The target is UPF0145 protein Halru_0581, taken here as the chain below, which may be one domain of the whole protein.

Target sequence: MEIVTTETIPDEEIEEALGIARGNTVKARNVGRDITQSIRNITGGELKAYSELLTDARDEAIARMTDDAAAMGADAVVNVRMESSEIAGGSSEVIAYGTAVTLQ

The binder is a minibinder of 75 residues, and this is the starting design, the first reference.

Starting design: SAKARSLREQAEEFEEIAEAAARRQGLGVTVRFDLDPETGRVLELTFTGDPNRPIPDDVIEFARAQRDFLRFLAQ

Computed backbone of the complex, before any changes:
Amino acid sequence: MEIVTTETIPDEEIEEALGIARGNTVKARNVGRDITQSIRNITGGELKAYSELLTDARDEAIARMTDDAAAMGADAVVNVRMESSEIAGGSSEVIAYGTAVTLQ
Amino acid sequence: SAKARSLREQAEEFEEIAEAAARRQGLGVTVRFDLDPETGRVLELTFTGDPNRPIPDDVIEFARAQRDFLRFLAQ
Repeated sequence: MEIVTTETIPDEEIEEALGIARGNTVKARNVGRDITQSIRNITGGELKAYSELLTDARDEAIARMTDDAAAMGADAVVNVRMESSEIAGGSSEVIAYGTAVTLQ
Repeated sequence: SAKARSLREQAEEFEEIAEAAARRQGLGVTVRFDLDPETGRVLELTFTGDPNRPIPDDVIEFARAQRDFLRFLAQ
């Protein structure tokens, strides 16, 4: 399945828009903790762990969006956007979404 | 564009995180993602700091991971 952030896919024609595909990862297991405070106290090993957490959450959100699109019978997802509140907020969610489409 | 502006905002947050991590280790490091203002593509990732002190590997690795993410979003 093709995943793009553009409205179109080079050399492909969109046949039909099927709807919004979306996937999210919820990371607020420790809801009472301020992640901004944790980052300010971060050690070298903790920065690496945080970086891996971000990467894993992003990959999972994309995978869930892709599965959602596949369940619709999509060939691709266009206009893909990702949003994350983890950088500035105390709780975190990574969301991926786009328009599920078929290709001719 | 709204996409390029969103990418700029995300890049600035990653810069702040990387700089804060370096500062906790006693290092004044500037981390900068240079983005194309029209497309939001990352043109360059630069680190500026004390020439006599190496930039910590974890700061570099964090910034590079976020560069790859920003490049994905700018496609």

Two binder helices carry most of the interface. On helix 1, I17 packs against the target's I39 and Y50, A21 against L47, and R24 against N41. On helix 2, D58 packs on the target's G44, F62 on L47, Y50 and S51, F69 on R58 and M82, and F72 on I62, while Q66 hydrogen-bonds to R58. Near the ends of the chain, K3, the backbone of L73 and the backbone of Q75 each hydrogen-bond to the target's T5, and L73 also packs on M82. The site is therefore mixed: a greasy patch around L47, Y50 and I62, with arginines R58 and R81 close by. Everything here is computed, not measured: the structures are models, and each effect is a score a prediction model gives to the interface, with no experiment behind it.

The first variant, E13A+A21L, is predicted to be deleterious, so the reference stands. Both positions are on helix 1. E13 has no steady contact with the target, whereas A21 packs on the target's L47. The model settles on no reliable placement for the variant, so its new contacts can't be read. Leucine may be too bulky for the space beside L47, but the two mutations are not separated.

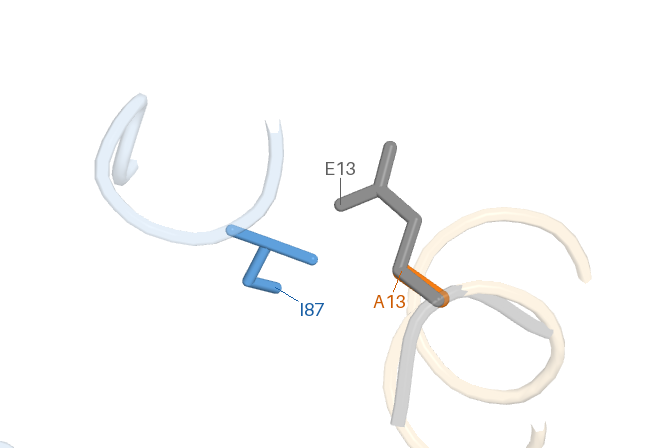
Close-up of E13A, laid onto the earlier design's pose, with the old side chain gray, the new one orange and the target's I87 blue. Here and below, any dashes link polar atoms that lie close in one sampled model; the text goes by what most predictions agree on, which may be fewer bonds.

S6E+F69Y is predicted to improve binding by a large margin and becomes the reference. E6, on helix 1, makes no steady contact with the target, as S6 made none. On helix 2, Y69 still packs on the target's R58 but no longer on M82. Elsewhere, the side chain of Q75 gains hydrogen bonds to T5, including its backbone. Tyrosine keeps the aromatic ring and adds a polar group, which may suit the surroundings of R58, though the gain belongs to the pair.

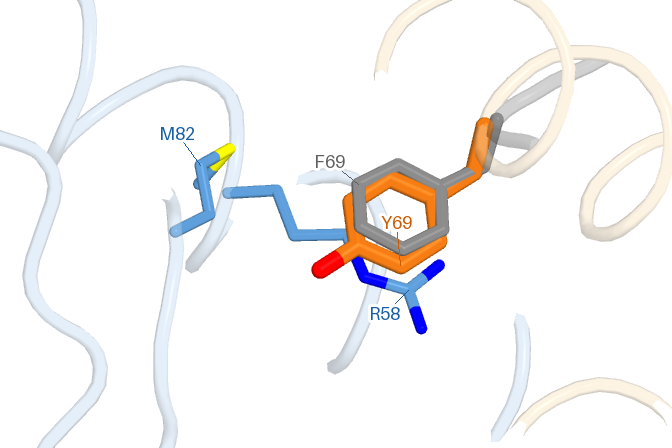
Close-up of F69Y, with the target's R58 and M82.

With F14D+F62V, the design is expected to be a much weaker binder, and the reference is kept. F14, on helix 1, only grazes the target's R58, while F62, on helix 2, packs on L47, Y50 and S51. The variant has no trustworthy pose to compare. Valine is smaller than phenylalanine and lacks its ring, so it probably fills this greasy patch poorly, but aspartate's share of the loss is unknown.

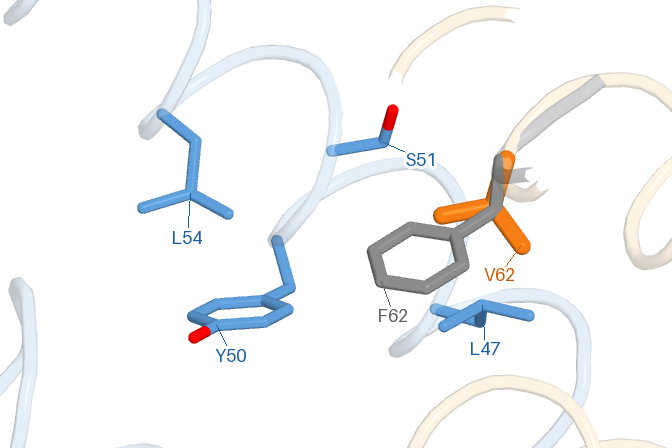
Close-up of F62V, laid onto the earlier design's pose, with the target's L47, Y50, S51 and L54.

A20W is predicted to be neutral, and the reference does not change. On helix 1, A20 has only a slight contact with the target's R40, and the large tryptophan packs on it properly. At the same time, Q75 loses its side-chain hydrogen bonds to T5. The gain and the loss may roughly cancel.

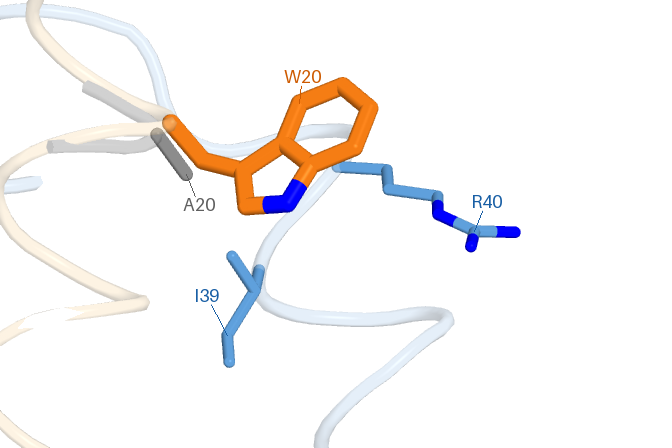
Close-up of A20W, with the target's I39 and R40.

A2Y+F14Y is predicted to be beneficial, and the reference now carries both mutations. Y2, in the loop before helix 1, has no steady contact with the target, like A2 before it. Y14 gains a hydrogen bond to the target's R58, which F14 could not make with its side chain. M82 of the target is now packed by Y69 rather than F72. The new polar contact is a plausible source of the gain, but this variant alone cannot divide the credit.

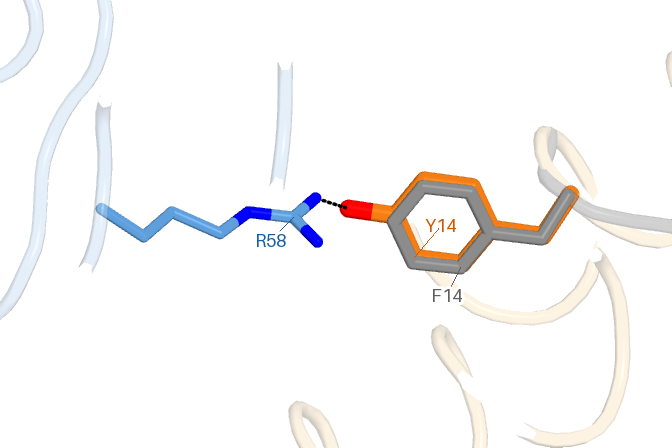
Close-up of F14Y, with the target's R58.

F72M is expected to hurt binding badly, leaving the reference as it was. F72, near the end of helix 2, packs on the target's T5 and I62. Methionine keeps I62 but loses T5, and the hydrogen bonds from Q75 to T5 go too. R24 picks up packing on I42, which does not make up for this. A likely reason is that methionine, though greasy, lacks the broad, flat ring.

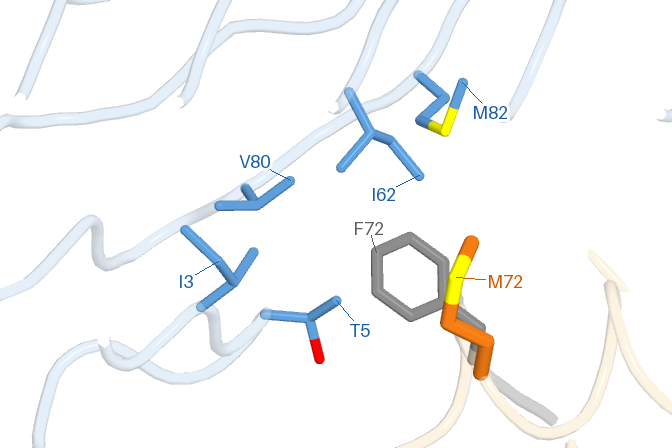
Close-up of F72M, with the target's I3, T5, I62, V80 and M82.

F62I is likewise predicted to impair binding by a large margin, and the reference holds. Here the helix 2 position that packs on the target's L47, Y50 and S51 is changed alone. The model again offers no dependable pose. Isoleucine is greasy but has no aromatic ring, so greasiness alone does not seem to be enough at this spot.

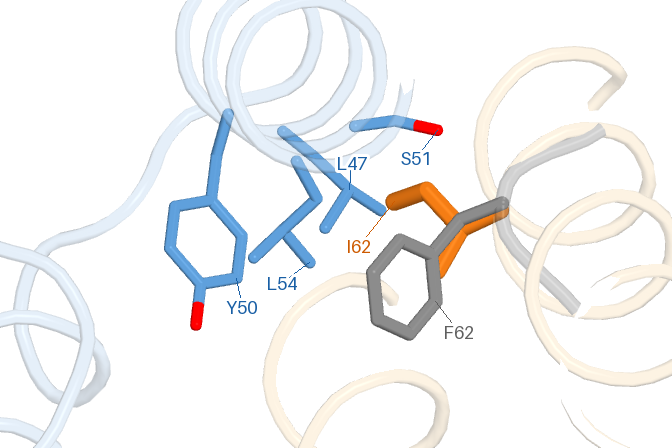
Close-up of F62I, laid onto the earlier design's pose, with the target's L47, Y50, S51 and L54.

F72W is predicted to improve binding, and the variant becomes the reference. Tryptophan keeps the packing on the target's T5 and I62 and adds M82. The start of the binder draws in as well: the backbone of S1 bonds to that of T5, and Y2 now packs on T5 and hydrogen-bonds to the backbone of M82. K3 is no longer close to the like-charged R81, though Q75 loses a hydrogen bond to T5. The larger aromatic surface probably helps.

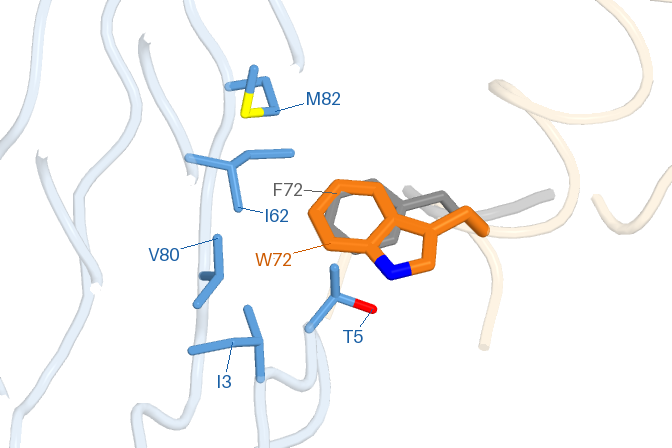
Close-up of F72W, with the target's I3, T5, I62, V80 and M82.

R24N is expected to make a much weaker binder, and the reference remains. R24, toward the end of helix 1, packs on the target's N41. No confident placement emerges for the variant. Asparagine is shorter and uncharged, and it may not reach across to N41 as the long arginine does.

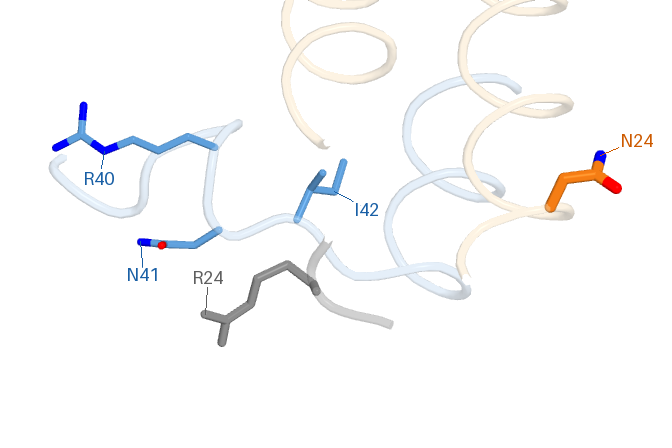
Close-up of R24N, laid onto the earlier design's pose, with the target's R40, N41 and I42.

Y2A is predicted to be strongly deleterious, so the reference is unchanged. Y2 packs on the target's T5 and R81 and hydrogen-bonds to the backbone of M82; alanine makes no steady contact. The loss spreads: S1 gives up its backbone bond to T5, E6 its salt bridge with R81, and Q75 its packing on V4, while K3 again sits near R81. Alanine has neither the ring nor the polar group that tyrosine appears to use here.

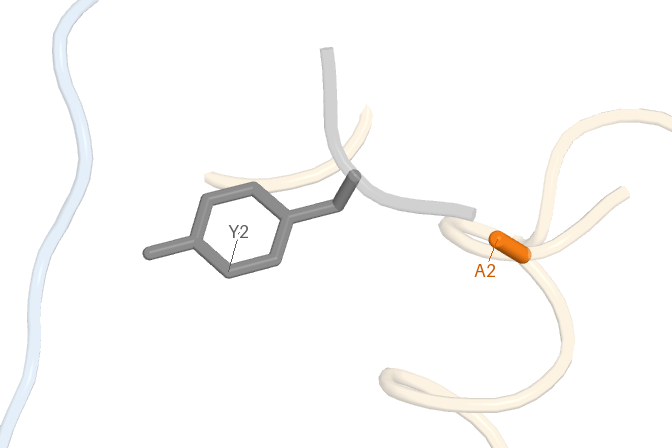
Close-up of Y2A, with the old binder laid onto the new pose; no target residue is close enough to be drawn.

K3N is predicted to be beneficial and is carried forward in the reference. Neither K3 nor N3, in the loop before helix 1, has a steady contact with the target, so the contacts do not explain the gain. One possibility is that removing a positive charge from the neighborhood of the target's R81 eases repulsion.

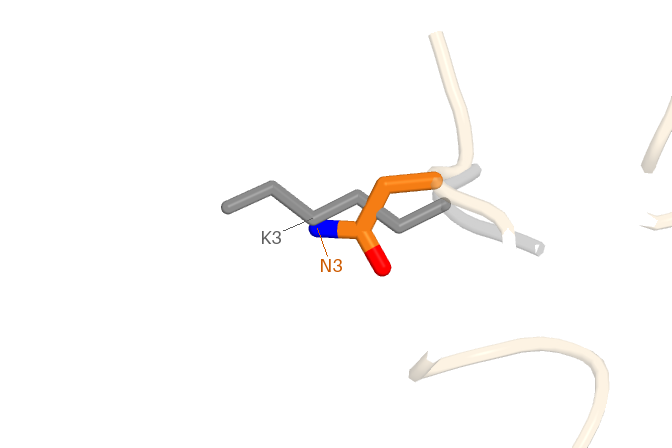
Close-up of K3N; no target residue is close enough to be drawn.

Q75L is predicted to impair binding, and the reference stays in place. Q75, at the end of the chain, packs on the target's V4 and T5. Leucine loses V4 and has only slight contact with T5 and T6. Similar in size but nonpolar, leucine may suit this polar stretch of threonines less well.

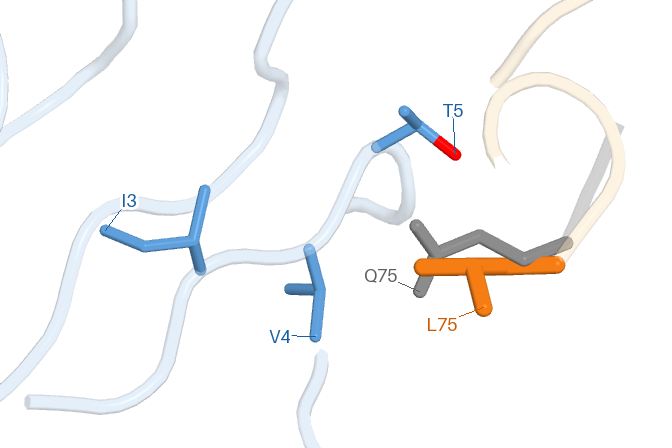
Close-up of Q75L, with the target's I3, V4 and T5.

S1H+Q75Y is expected to be a far weaker binder, and the reference is retained. H1 keeps its backbone bonds to the target's T5 and R81 and packs on T6, but loses the one to N79. Y75 merely brushes T5 and T6, and W72 no longer packs on T5. The bulkier side chains may disturb this crowded end of the interface; which one matters more is unresolved.

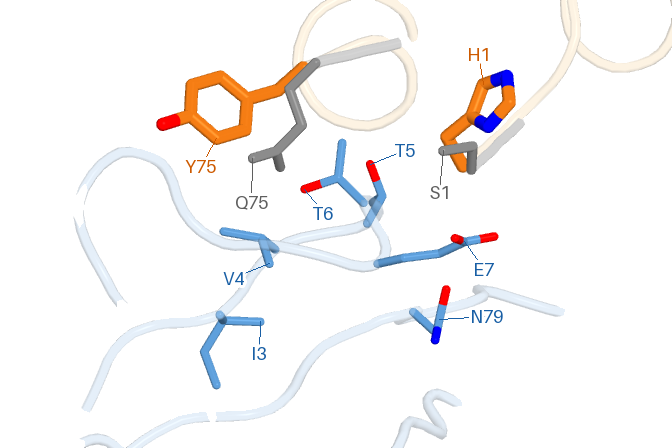
Close-up of S1H and Q75Y, with the target's I3, V4, T5, T6, E7 and N79.

Y14F is predicted to make little difference, and the reference is not replaced. The mutation removes the hydrogen bond from Y14 to the target's R58, leaving phenylalanine in slight contact with it. That bond therefore seems to add little in this design, perhaps because it lies where the ring has few other partners.

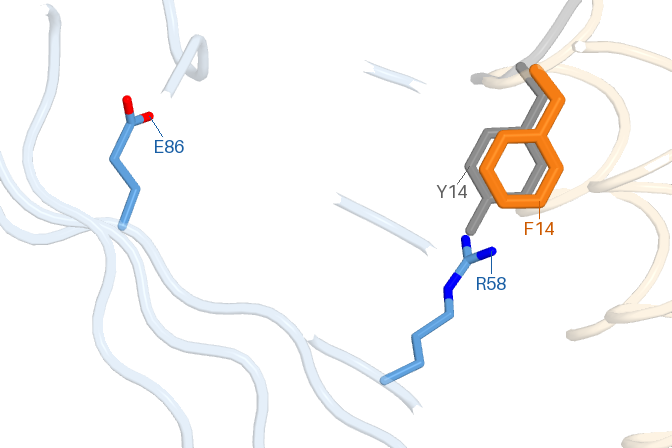
Close-up of Y14F, with the target's R58 and E86.

L73F+Q75D is predicted to hurt binding severely, and the reference persists. The backbone of L73, on helix 2, hydrogen-bonds to the target's T5. F73 loses that bond although it packs on T5, R81 and M82, and D75 scarcely touches T6. Y2 loses T5 and Y69 loses M82, while R24 gains a hydrogen bond to the backbone of N41. The larger phenylalanine may push its neighbors aside, but the pair leaves this open.

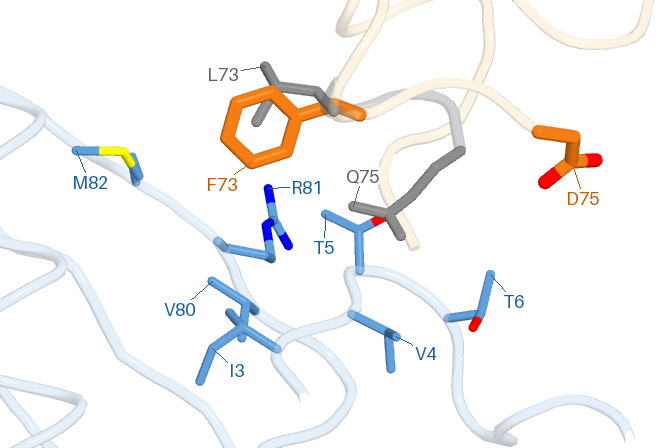
Close-up of L73F and Q75D, with the target's I3, V4, T5, T6, V80, R81 and M82.

I17L+Y69W is predicted to be neutral, and the reference again stands. L17, on helix 1, packs on the target's I39, I42, L47 and Y50, where I17 has only slight contact with L47 and Y50. W69 keeps R58 and M82 and adds I62, but W72 loses M82. The extra packing brings no predicted gain, perhaps because the two tryptophans compete for the same greasy surface.

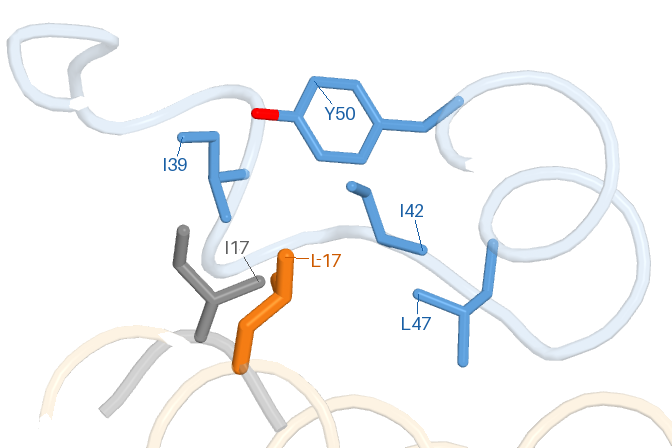
Close-up of I17L, with the target's I39, I42, L47 and Y50.

The best design is thus the one reached with K3N, carrying A2Y, K3N, S6E, F14Y, F69Y and F72W. It is predicted to bind far better than the starting design.

Final design: SYNARELREQAEEYEEIAEAAARRQGLGVTVRFDLDPETGRVLELTFTGDPNRPIPDDVIEFARAQRDYLRWLAQ

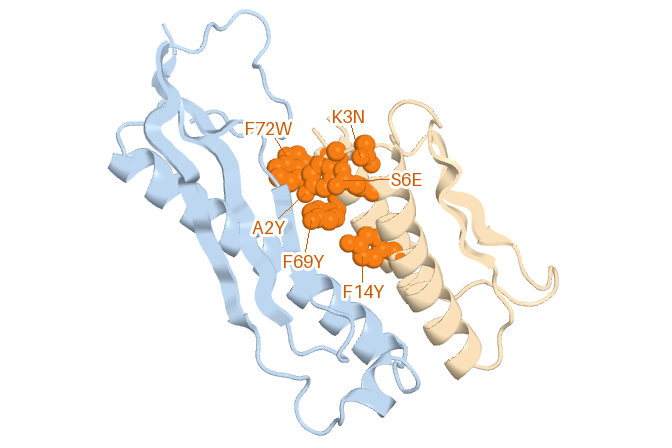
The whole final complex, with the target pale blue, the binder pale orange, and the side chains that differ from the start shown as orange spheres.

The predictions favor a binder that covers this target's greasy patch with aromatic side chains. Position 62 wants phenylalanine against L47, Y50 and S51: isoleucine fails there alone, and valine fails in a pair. Position 72 also wants a ring, with tryptophan ahead of phenylalanine and methionine far behind. Position 69 accepts tyrosine or tryptophan beside R58 and M82, though both were tried only with a partner.

Around T5 and R81, tyrosine at position 2 matters greatly. Glutamate at position 6 can pair with R81, though its own worth was never isolated, and asparagine is preferred to lysine at position 3. Position 75 favors glutamine: leucine is worse alone, and tyrosine and aspartate appear only in losing pairs. Arginine at position 24 should stay long and charged to reach N41. Positions 14 and 20 are more forgiving, since phenylalanine and tyrosine score alike at 14, and alanine and tryptophan at 20.

What to avoid is trading a ring for a smaller or more flexible greasy side chain at 62 or 72, or placing positive charge near R81. Enlarging A21 or L73 also looks risky, though each was tested only in a pair. Finally, added contacts are no guarantee: several variants gain packing in one place and lose it in another, with no predicted benefit.